# Side-chain swaps in a nanobody against a putative conjugative transposon protein

The target is a putative conjugative transposon protein from the Terrabacteria group.

Target sequence: MRRYLFDEHTIIANKTLAKEIGLNEALILQQINYWIEINKKTGKNFYEGRYWAYNSIRSWRENDFDYMSLDTVKRTFVKLEKQGYLISGNFNKDPRDKTKWYTIDEEKLFELYEKI

Starting nanobody, numbered sequentially rather than by an antibody scheme: EVQLVESGGGLVQPGGSLRLSCVGSGRIEDYGVKGWYRQAPGQEPEFLARILSSDSTKYADSVKGRFTISRDLAKSTVYLQMDYLKPEDTAVYYCNAVDVFEFESAWGQGTQVTVSS

Every structure and outcome here reflects a computational prediction of the interface, not a laboratory measurement.

## Ser53Tyr

Ser53, in the binder's CDR2 loop, hydrogen-bonds to the target's Glu106, partly through the backbone. What happens when tyrosine takes its place?

Predicted binding is weaker, and the starting design remains the parent sequence on which the next step builds. The variant has no reliable placement on the target. A bulky ring probably cannot reproduce serine's close approach to the glutamate.

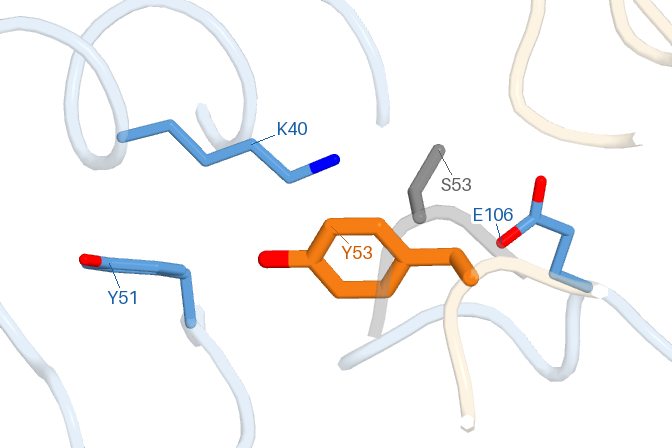
Ser53Tyr near target Lys40, Tyr51 and Glu106, with the old side chain gray, the new one orange and target residues blue. The close-ups each come from a single predicted structure, whose polar contacts are dashed; the discussion ignores those that don't recur across predictions.

## Leu52Arg/Ser105Phe

Leu52 in CDR2 rests against target Glu106 and Glu107, while Ser105 in CDR3 hydrogen-bonds to target Tyr113. How do arginine and phenylalanine fare in their places?

The modelled interface deteriorates sharply, and both swaps are dropped. No trustworthy pose emerges to show why. Phenylalanine cannot supply serine's hydroxyl, and arginine may pack less well than leucine despite the nearby acids, so either could be responsible.

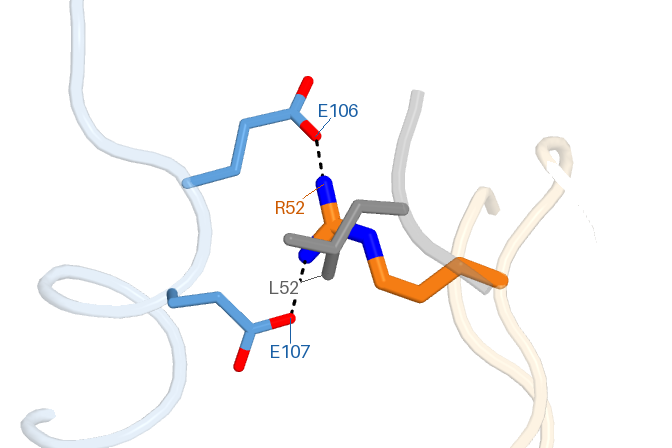
Leu52Arg beside target Glu106 and Glu107.

## Phe101Leu

Phe101 in CDR3 lies against target Asn33, Ile104 and Leu109. What does a smaller hydrophobic side chain do here?

The swap is predicted to strengthen binding and enters the parent sequence. Leu101 keeps target Asn33 and Leu109 and trades Ile104 for Leu29. Its branched shape may fit between these helical residues better than a flat ring does.

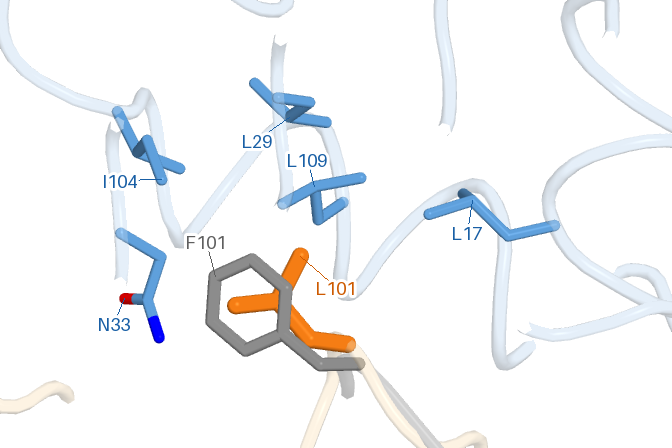
Phe101Leu among target Leu17, Leu29, Asn33, Ile104 and Leu109.

## Ser54Thr/Lys58His

In CDR2, Ser54 only grazes target Glu106, and Lys58 has no lasting partner on the target. What comes of changing them to threonine and histidine?

The calculation favors the pair, and both are carried forward. Thr54 brushes target Gly49, Arg50 and Glu106, while His58 finds no regular partner. Meanwhile, the binder's own Arg50 moves its salt bridge from target Glu107 to Glu114. The benefit may come from that rearrangement, but it cannot be assigned to either swap.

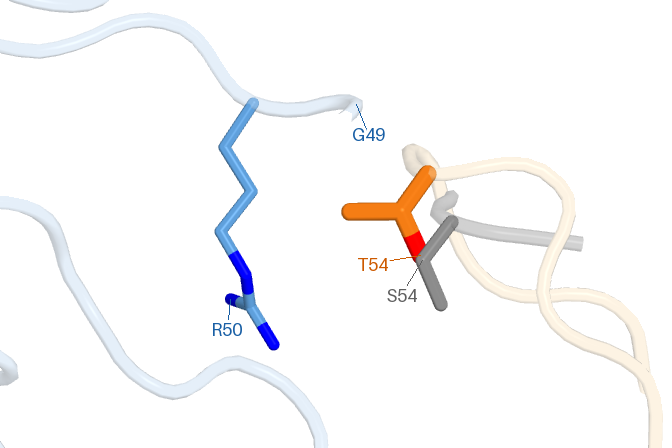
Ser54Thr beside the target's Gly49 and Arg50.

## Val100Leu

Val100 in CDR3 sits on Leu109 and Phe110 of a target helix. How does the site respond to leucine, which is one carbon larger?

Predicted binding is much weaker, so valine stays. Leu100 keeps those partners and adds target Glu106 and Tyr113, but binder Val33 loses Glu106 and binder Leu101 loses Leu109. The longer side chain seems to gain its contacts by displacing its neighbors.

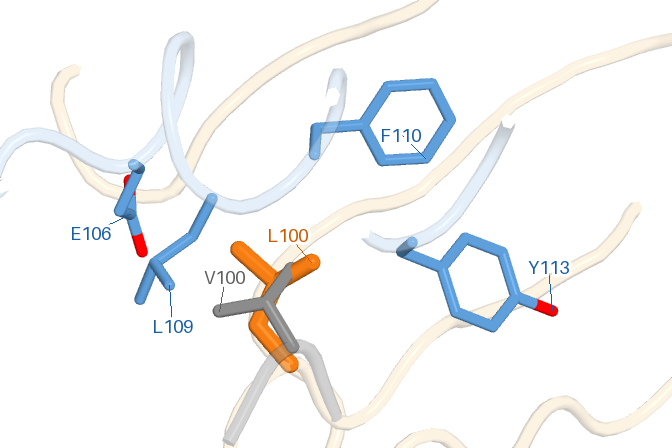
Val100Leu with target Glu106, Leu109, Phe110 and Tyr113.

## Ser105Arg

Binder Ser105 hydrogen-bonds to target Tyr113. What follows when it becomes arginine?

This variant underperforms in silico and is set aside. Arg105 retains a hydrogen bond to Tyr113 and also leans against it, so the contacts do not explain the loss. One possibility is that a long, charged side chain is harder to accommodate than compact serine.

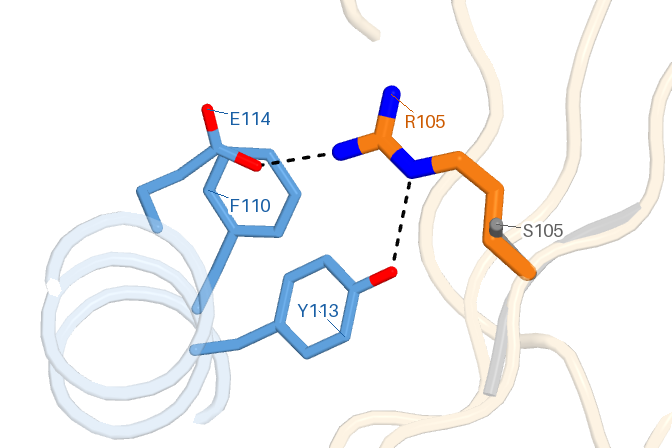
Ser105Arg near target Phe110, Tyr113 and Glu114.

## Val100Trp

What if binder Val100, seated on target Leu109 and Phe110, becomes tryptophan?

The calculation strongly disfavors the swap, leaving the parent sequence unchanged. The complex is too uncertain for its contacts to be read. Taken with the leucine result, this suggests that space at position 100 is tight, however well an aromatic ring might suit the hydrophobic surface.

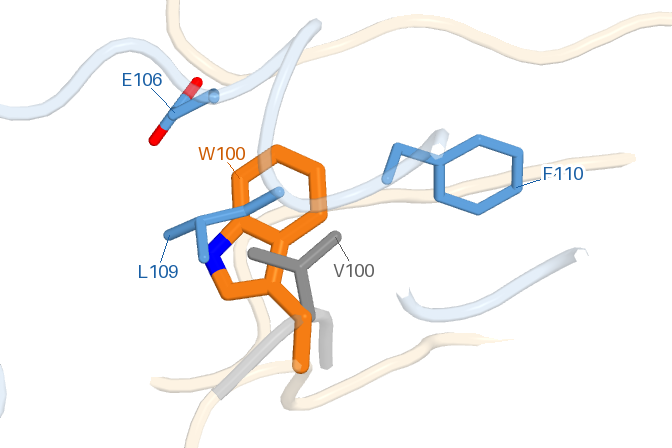
Val100Trp with target Glu106, Leu109 and Phe110.

## Arg50Lys/Ser105Asn

The binder's Arg50, in CDR2, lies against target Phe110 and forms a salt bridge with Glu114, while its Ser105 bonds to target Tyr113. What is the effect of lysine and asparagine, which preserve charge and polarity?

Together they are predicted to weaken binding greatly, and neither is kept. Lys50 still meets Phe110 but lacks the salt bridge, whereas Asn105 maintains the hydrogen bond. Lysine's shorter reach is a plausible cause, though the larger residue at 105 may contribute.

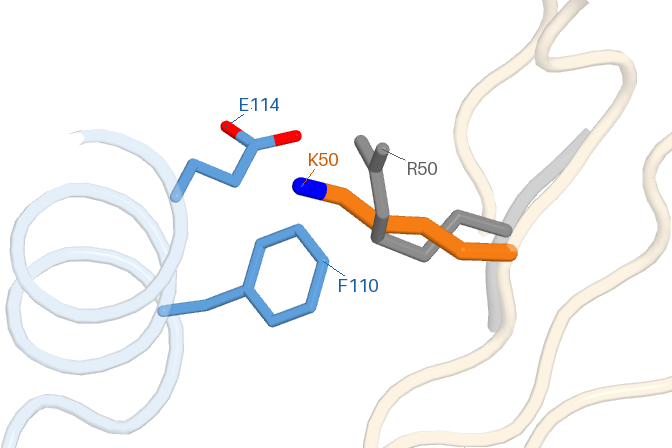
Binder Arg50Lys with target Phe110 and Glu114.

## Leu101His/Phe103Met

In CDR3, Leu101 contacts target Leu29, Asn33 and Leu109, and Phe103 nestles among target Thr16, Leu17, Leu112, Tyr113 and Ile116. How do histidine and methionine compare?

The modelled interface deteriorates severely, and the pair is discarded. The prediction settles on no dependable arrangement. Polar histidine may be costly to bury in these largely hydrophobic surroundings, and flexible methionine may fill its site less well, but this step cannot separate the two.

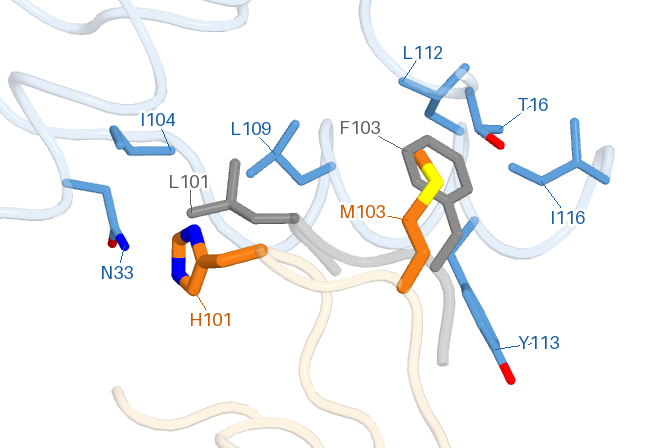
Leu101His/Phe103Met among target Thr16, Asn33, Ile104, Leu109, Leu112, Tyr113 and Ile116.

## Asp99Asn/Glu104Arg

Asp99 in CDR3 makes no persistent contact with the target, and Glu104 in the same loop just skims target Tyr113. What happens when one acid becomes neutral and the other positive?

Predicted binding is stronger, and both swaps join the parent sequence. The contacts offer no explanation: Asn99 stays unengaged, Arg104 still only skims Tyr113, and binder Glu102 even loses a hydrogen bond to target Asn14. A less negative loop may be more compatible with the glutamate-rich target helix.

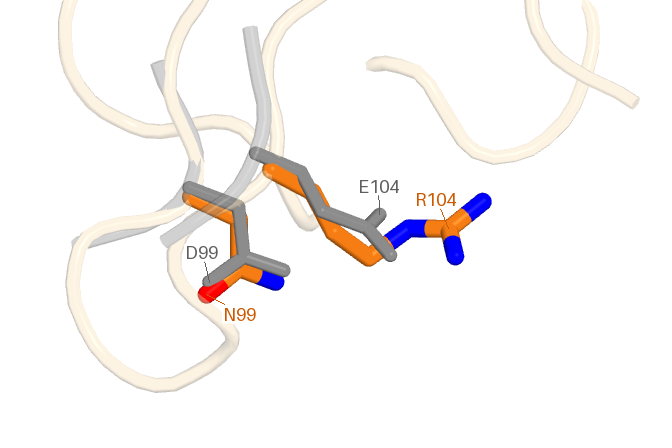
Asp99Asn/Glu104Arg, with no target residue close enough to be drawn.

## Leu101Thr/Phe103Ser

Binder Leu101 touches target Leu29, Asn33 and Leu109, while binder Phe103 occupies the target patch around Leu17, Leu112 and Tyr113. What do small hydroxyl-bearing residues do at these positions?

They underperform by a wide margin in silico and are not retained. No credible bound pose is found. Threonine and serine probably leave too much hydrophobic surface uncovered, although their separate effects are unknown.

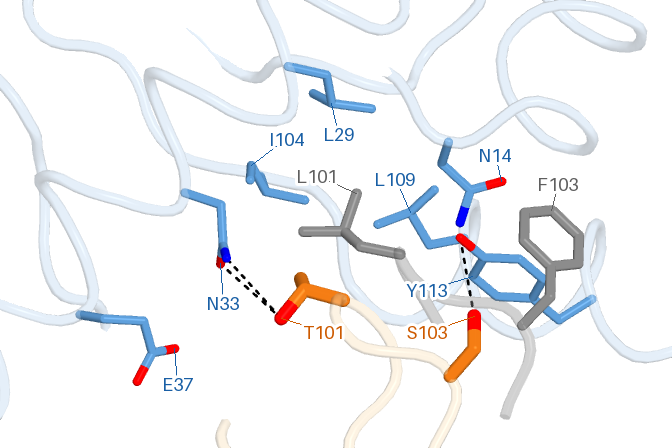
Leu101Thr/Phe103Ser with target Asn14, Leu29, Asn33, Glu37, Ile104, Leu109 and Tyr113.

## Leu52Phe

In the current parent sequence, Leu52 of CDR2 rests on target Glu107. How does an aromatic ring change matters?

The modelled interface improves, and the swap is adopted. Phe52 spreads across target Glu106, Glu107 and Phe110, while binder Ser56 and His58 gain hydrogen bonds to Glu107. The broad ring likely covers the helix better and helps position the rest of the loop.

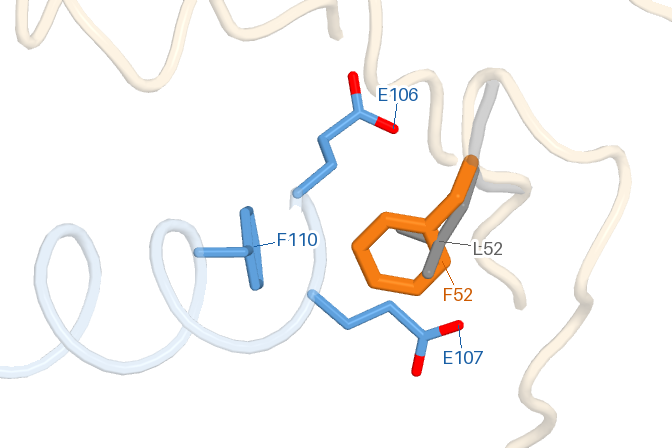
Leu52Phe against target Glu106, Glu107 and Phe110.

## Gly32Arg/Ser105Trp

Gly32 in CDR1 has only glancing contact with target Glu106, and binder Ser105 hydrogen-bonds to target Tyr113. What results from putting arginine and tryptophan here?

Predicted binding is far weaker, so the parent sequence stands. Arg32 hydrogen-bonds to target Asn33 and forms salt bridges with Glu37 and Glu106. Trp105 lies on target Phe110 and Tyr113 without serine's hydrogen bond, and binder Phe103 gains a backbone bond to Tyr113. These attractive-looking gains do not account for the outcome. Bulk at 105, or the cost of removing water from Arg32, may outweigh them.

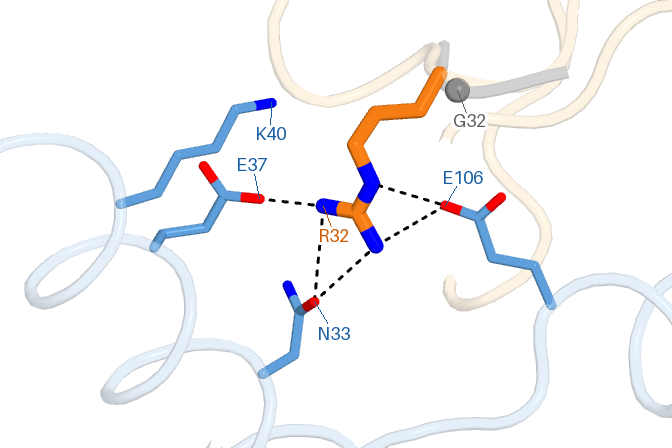
Gly32Arg with target Asn33, Glu37, Lys40 and Glu106.

## Leu101Met/Phe103Ile

Binder Leu101 meets target Leu29, Asn33 and Leu109, and binder Phe103 meets target Thr16, Leu17, Leu112, Tyr113 and Ile116. How do methionine and isoleucine perform?

Predicted binding is essentially unchanged, and the parent sequence is retained. Met101 exchanges target Leu109 for Gln30, while Ile103 keeps all of phenylalanine's partners except Leu112. This region appears to tolerate some variation in shape when both residues remain sizeable and hydrophobic.

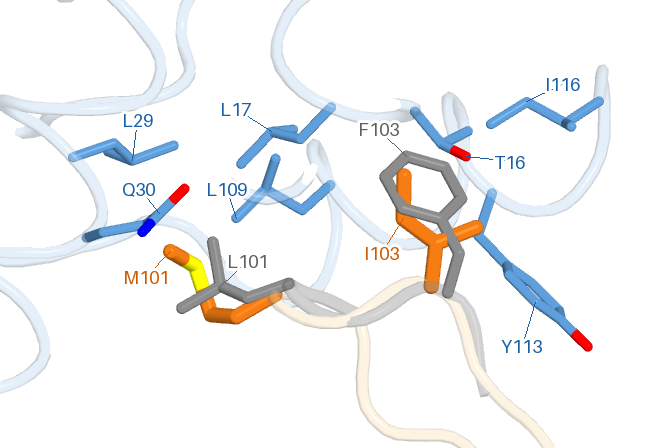
Leu101Met/Phe103Ile among target Thr16, Leu17, Leu29, Gln30, Leu109, Tyr113 and Ile116.

## Val100Phe/Glu102Ser

In CDR3, Val100 sits on target Leu109 and Phe110, and Glu102 lightly touches target Asn14. What if the first grows to phenylalanine and the second shrinks to serine?

The pair is heavily disfavored by the calculation and is dropped. Phe100 contacts target Ile104, Glu106 and Leu109 but leaves Phe110, and Ser102 makes a backbone hydrogen bond to Asn14. Binder Leu101 loses Leu109, and binder Ser105 loses its bond to Tyr113. Crowding at 100 is again the likely problem, though this step does not isolate it.

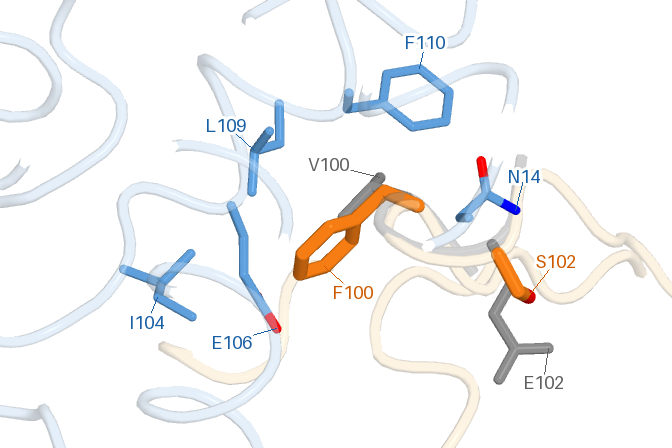
Val100Phe/Glu102Ser with target Asn14, Ile104, Glu106, Leu109 and Phe110.

## Val100Ile

Isoleucine shares valine's branching near the backbone and adds one carbon. How does it serve in place of binder Val100, against target Leu109 and Phe110?

The swap is predicted to weaken binding, and valine remains. Ile100 keeps those partners and also reaches target Glu106. The loss is milder than with leucine, which suggests that valine-like branching helps but the extra volume still carries a cost.

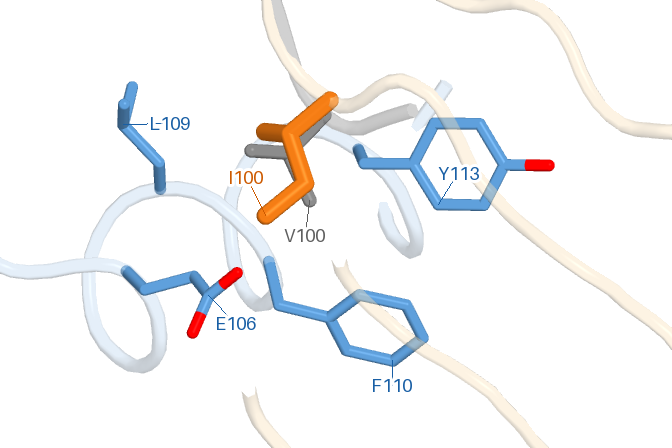
Val100Ile with target Glu106, Leu109, Phe110 and Tyr113.

## Ser105Met

What happens when methionine replaces binder Ser105, the hydrogen-bond partner of target Tyr113?

The modelled interface deteriorates, so serine is kept. Met105 loses the bond and makes only faint contact with the tyrosine. Since arginine keeps the bond and also underperforms, serine's advantage probably combines polarity with small size.

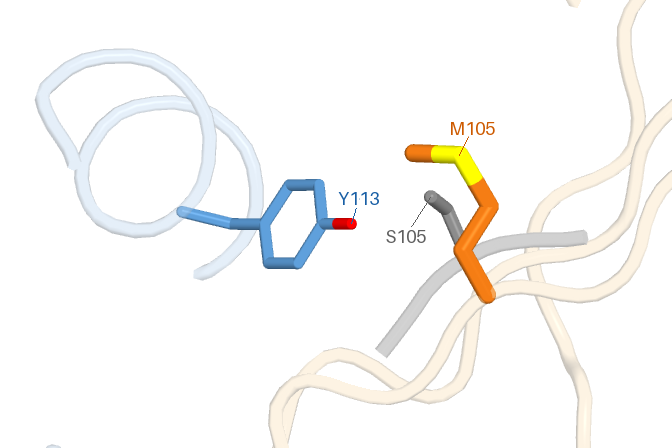
Ser105Met beside target Tyr113.

## Ser56Pro/Arg104Pro

Ser56 in CDR2 hydrogen-bonds to target Glu107, and Arg104 in CDR3 grazes target Tyr113. What does a proline in each loop do?

Predicted binding becomes much weaker, and neither swap is carried forward. Pro56 rests on Glu107 without the hydrogen bond, and Pro104 has no stable contact. Binder Asp30 gains a salt bridge to target Lys41, but binder Val98 loses target Tyr113, and binder Phe103 loses target Thr16 and Leu17. Proline's restricted backbone may distort CDR3, and the missing CDR2 bond may add to the cost.

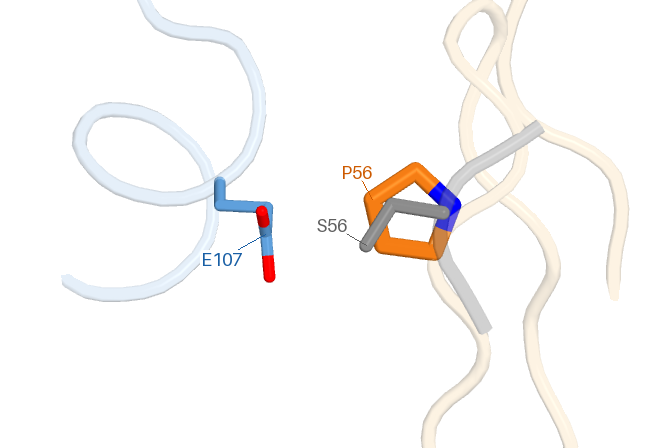
Ser56Pro beside target Glu107.

## Gly32Ala/Ser53Thr

Binder Gly32 just brushes target Glu106, to which binder Ser53 hydrogen-bonds. What is the effect of adding a methyl group to each?

The variant underperforms in silico, and the parent sequence stays. Ala32 remains in marginal contact, while Thr53 preserves the hydrogen bonding and also presses against Glu106. No lost contact explains the result, though either methyl could crowd the glutamate.

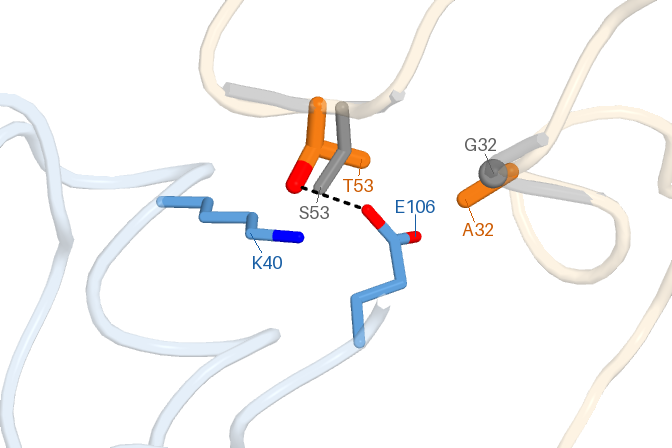
Gly32Ala/Ser53Thr near target Lys40 and Glu106.

## Leu52Phe/Ser54Thr/Lys58His/Asp99Asn/Phe101Leu/Glu104Arg

These retained swaps make up the best design overall, whose predicted binding is far stronger than that of the starting nanobody. Its interface is modelled with confidence.

Final sequence: EVQLVESGGGLVQPGGSLRLSCVGSGRIEDYGVKGWYRQAPGQEPEFLARIFSTDSTHYADSVKGRFTISRDLAKSTVYLQMDYLKPEDTAVYYCNAVNVLEFRSAWGQGTQVTVSS

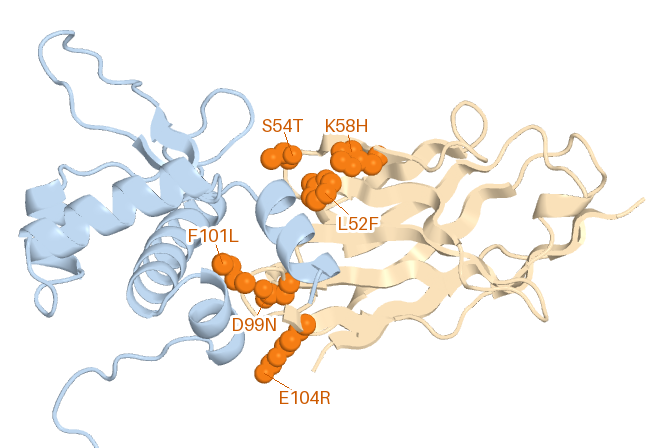
The whole final complex, with the target pale blue, the binder pale orange and side chains that differ from the start shown as orange spheres.

## What the predictions favor against this target

The predictions favor a binder that covers the target helix from Glu106 to Glu114 with well-fitted hydrophobic side chains. Binder Val33, Phe52, Val98 and Val100 gather around target Phe110. An aromatic ring suits position 52, while valine is favored at 100 over every larger residue tried. Binder Leu101 and Phe103 extend the packing toward target Leu29 and Leu17, and methionine with isoleucine does about as well there.

Around this core, the calculation favors polar partners for the target's glutamates: binder Ser53 for Glu106, Ser56 and His58 for Glu107, and Arg50 for Glu114. A small serine at binder position 105 suits target Tyr113, and binder Thr54 rests against the target's Arg50. A less acidic CDR3 also appears helpful, although the evidence is one paired swap.

The predictions argue against extra bulk at binder positions 53, 100 and 105. From paired swaps, they also caution against enlarging Gly32, shortening binder Arg50, placing polar residues at 101 and 103, and putting prolines at 56 and 104. Added contacts alone are a poor guide, especially when they displace packing that is already in place.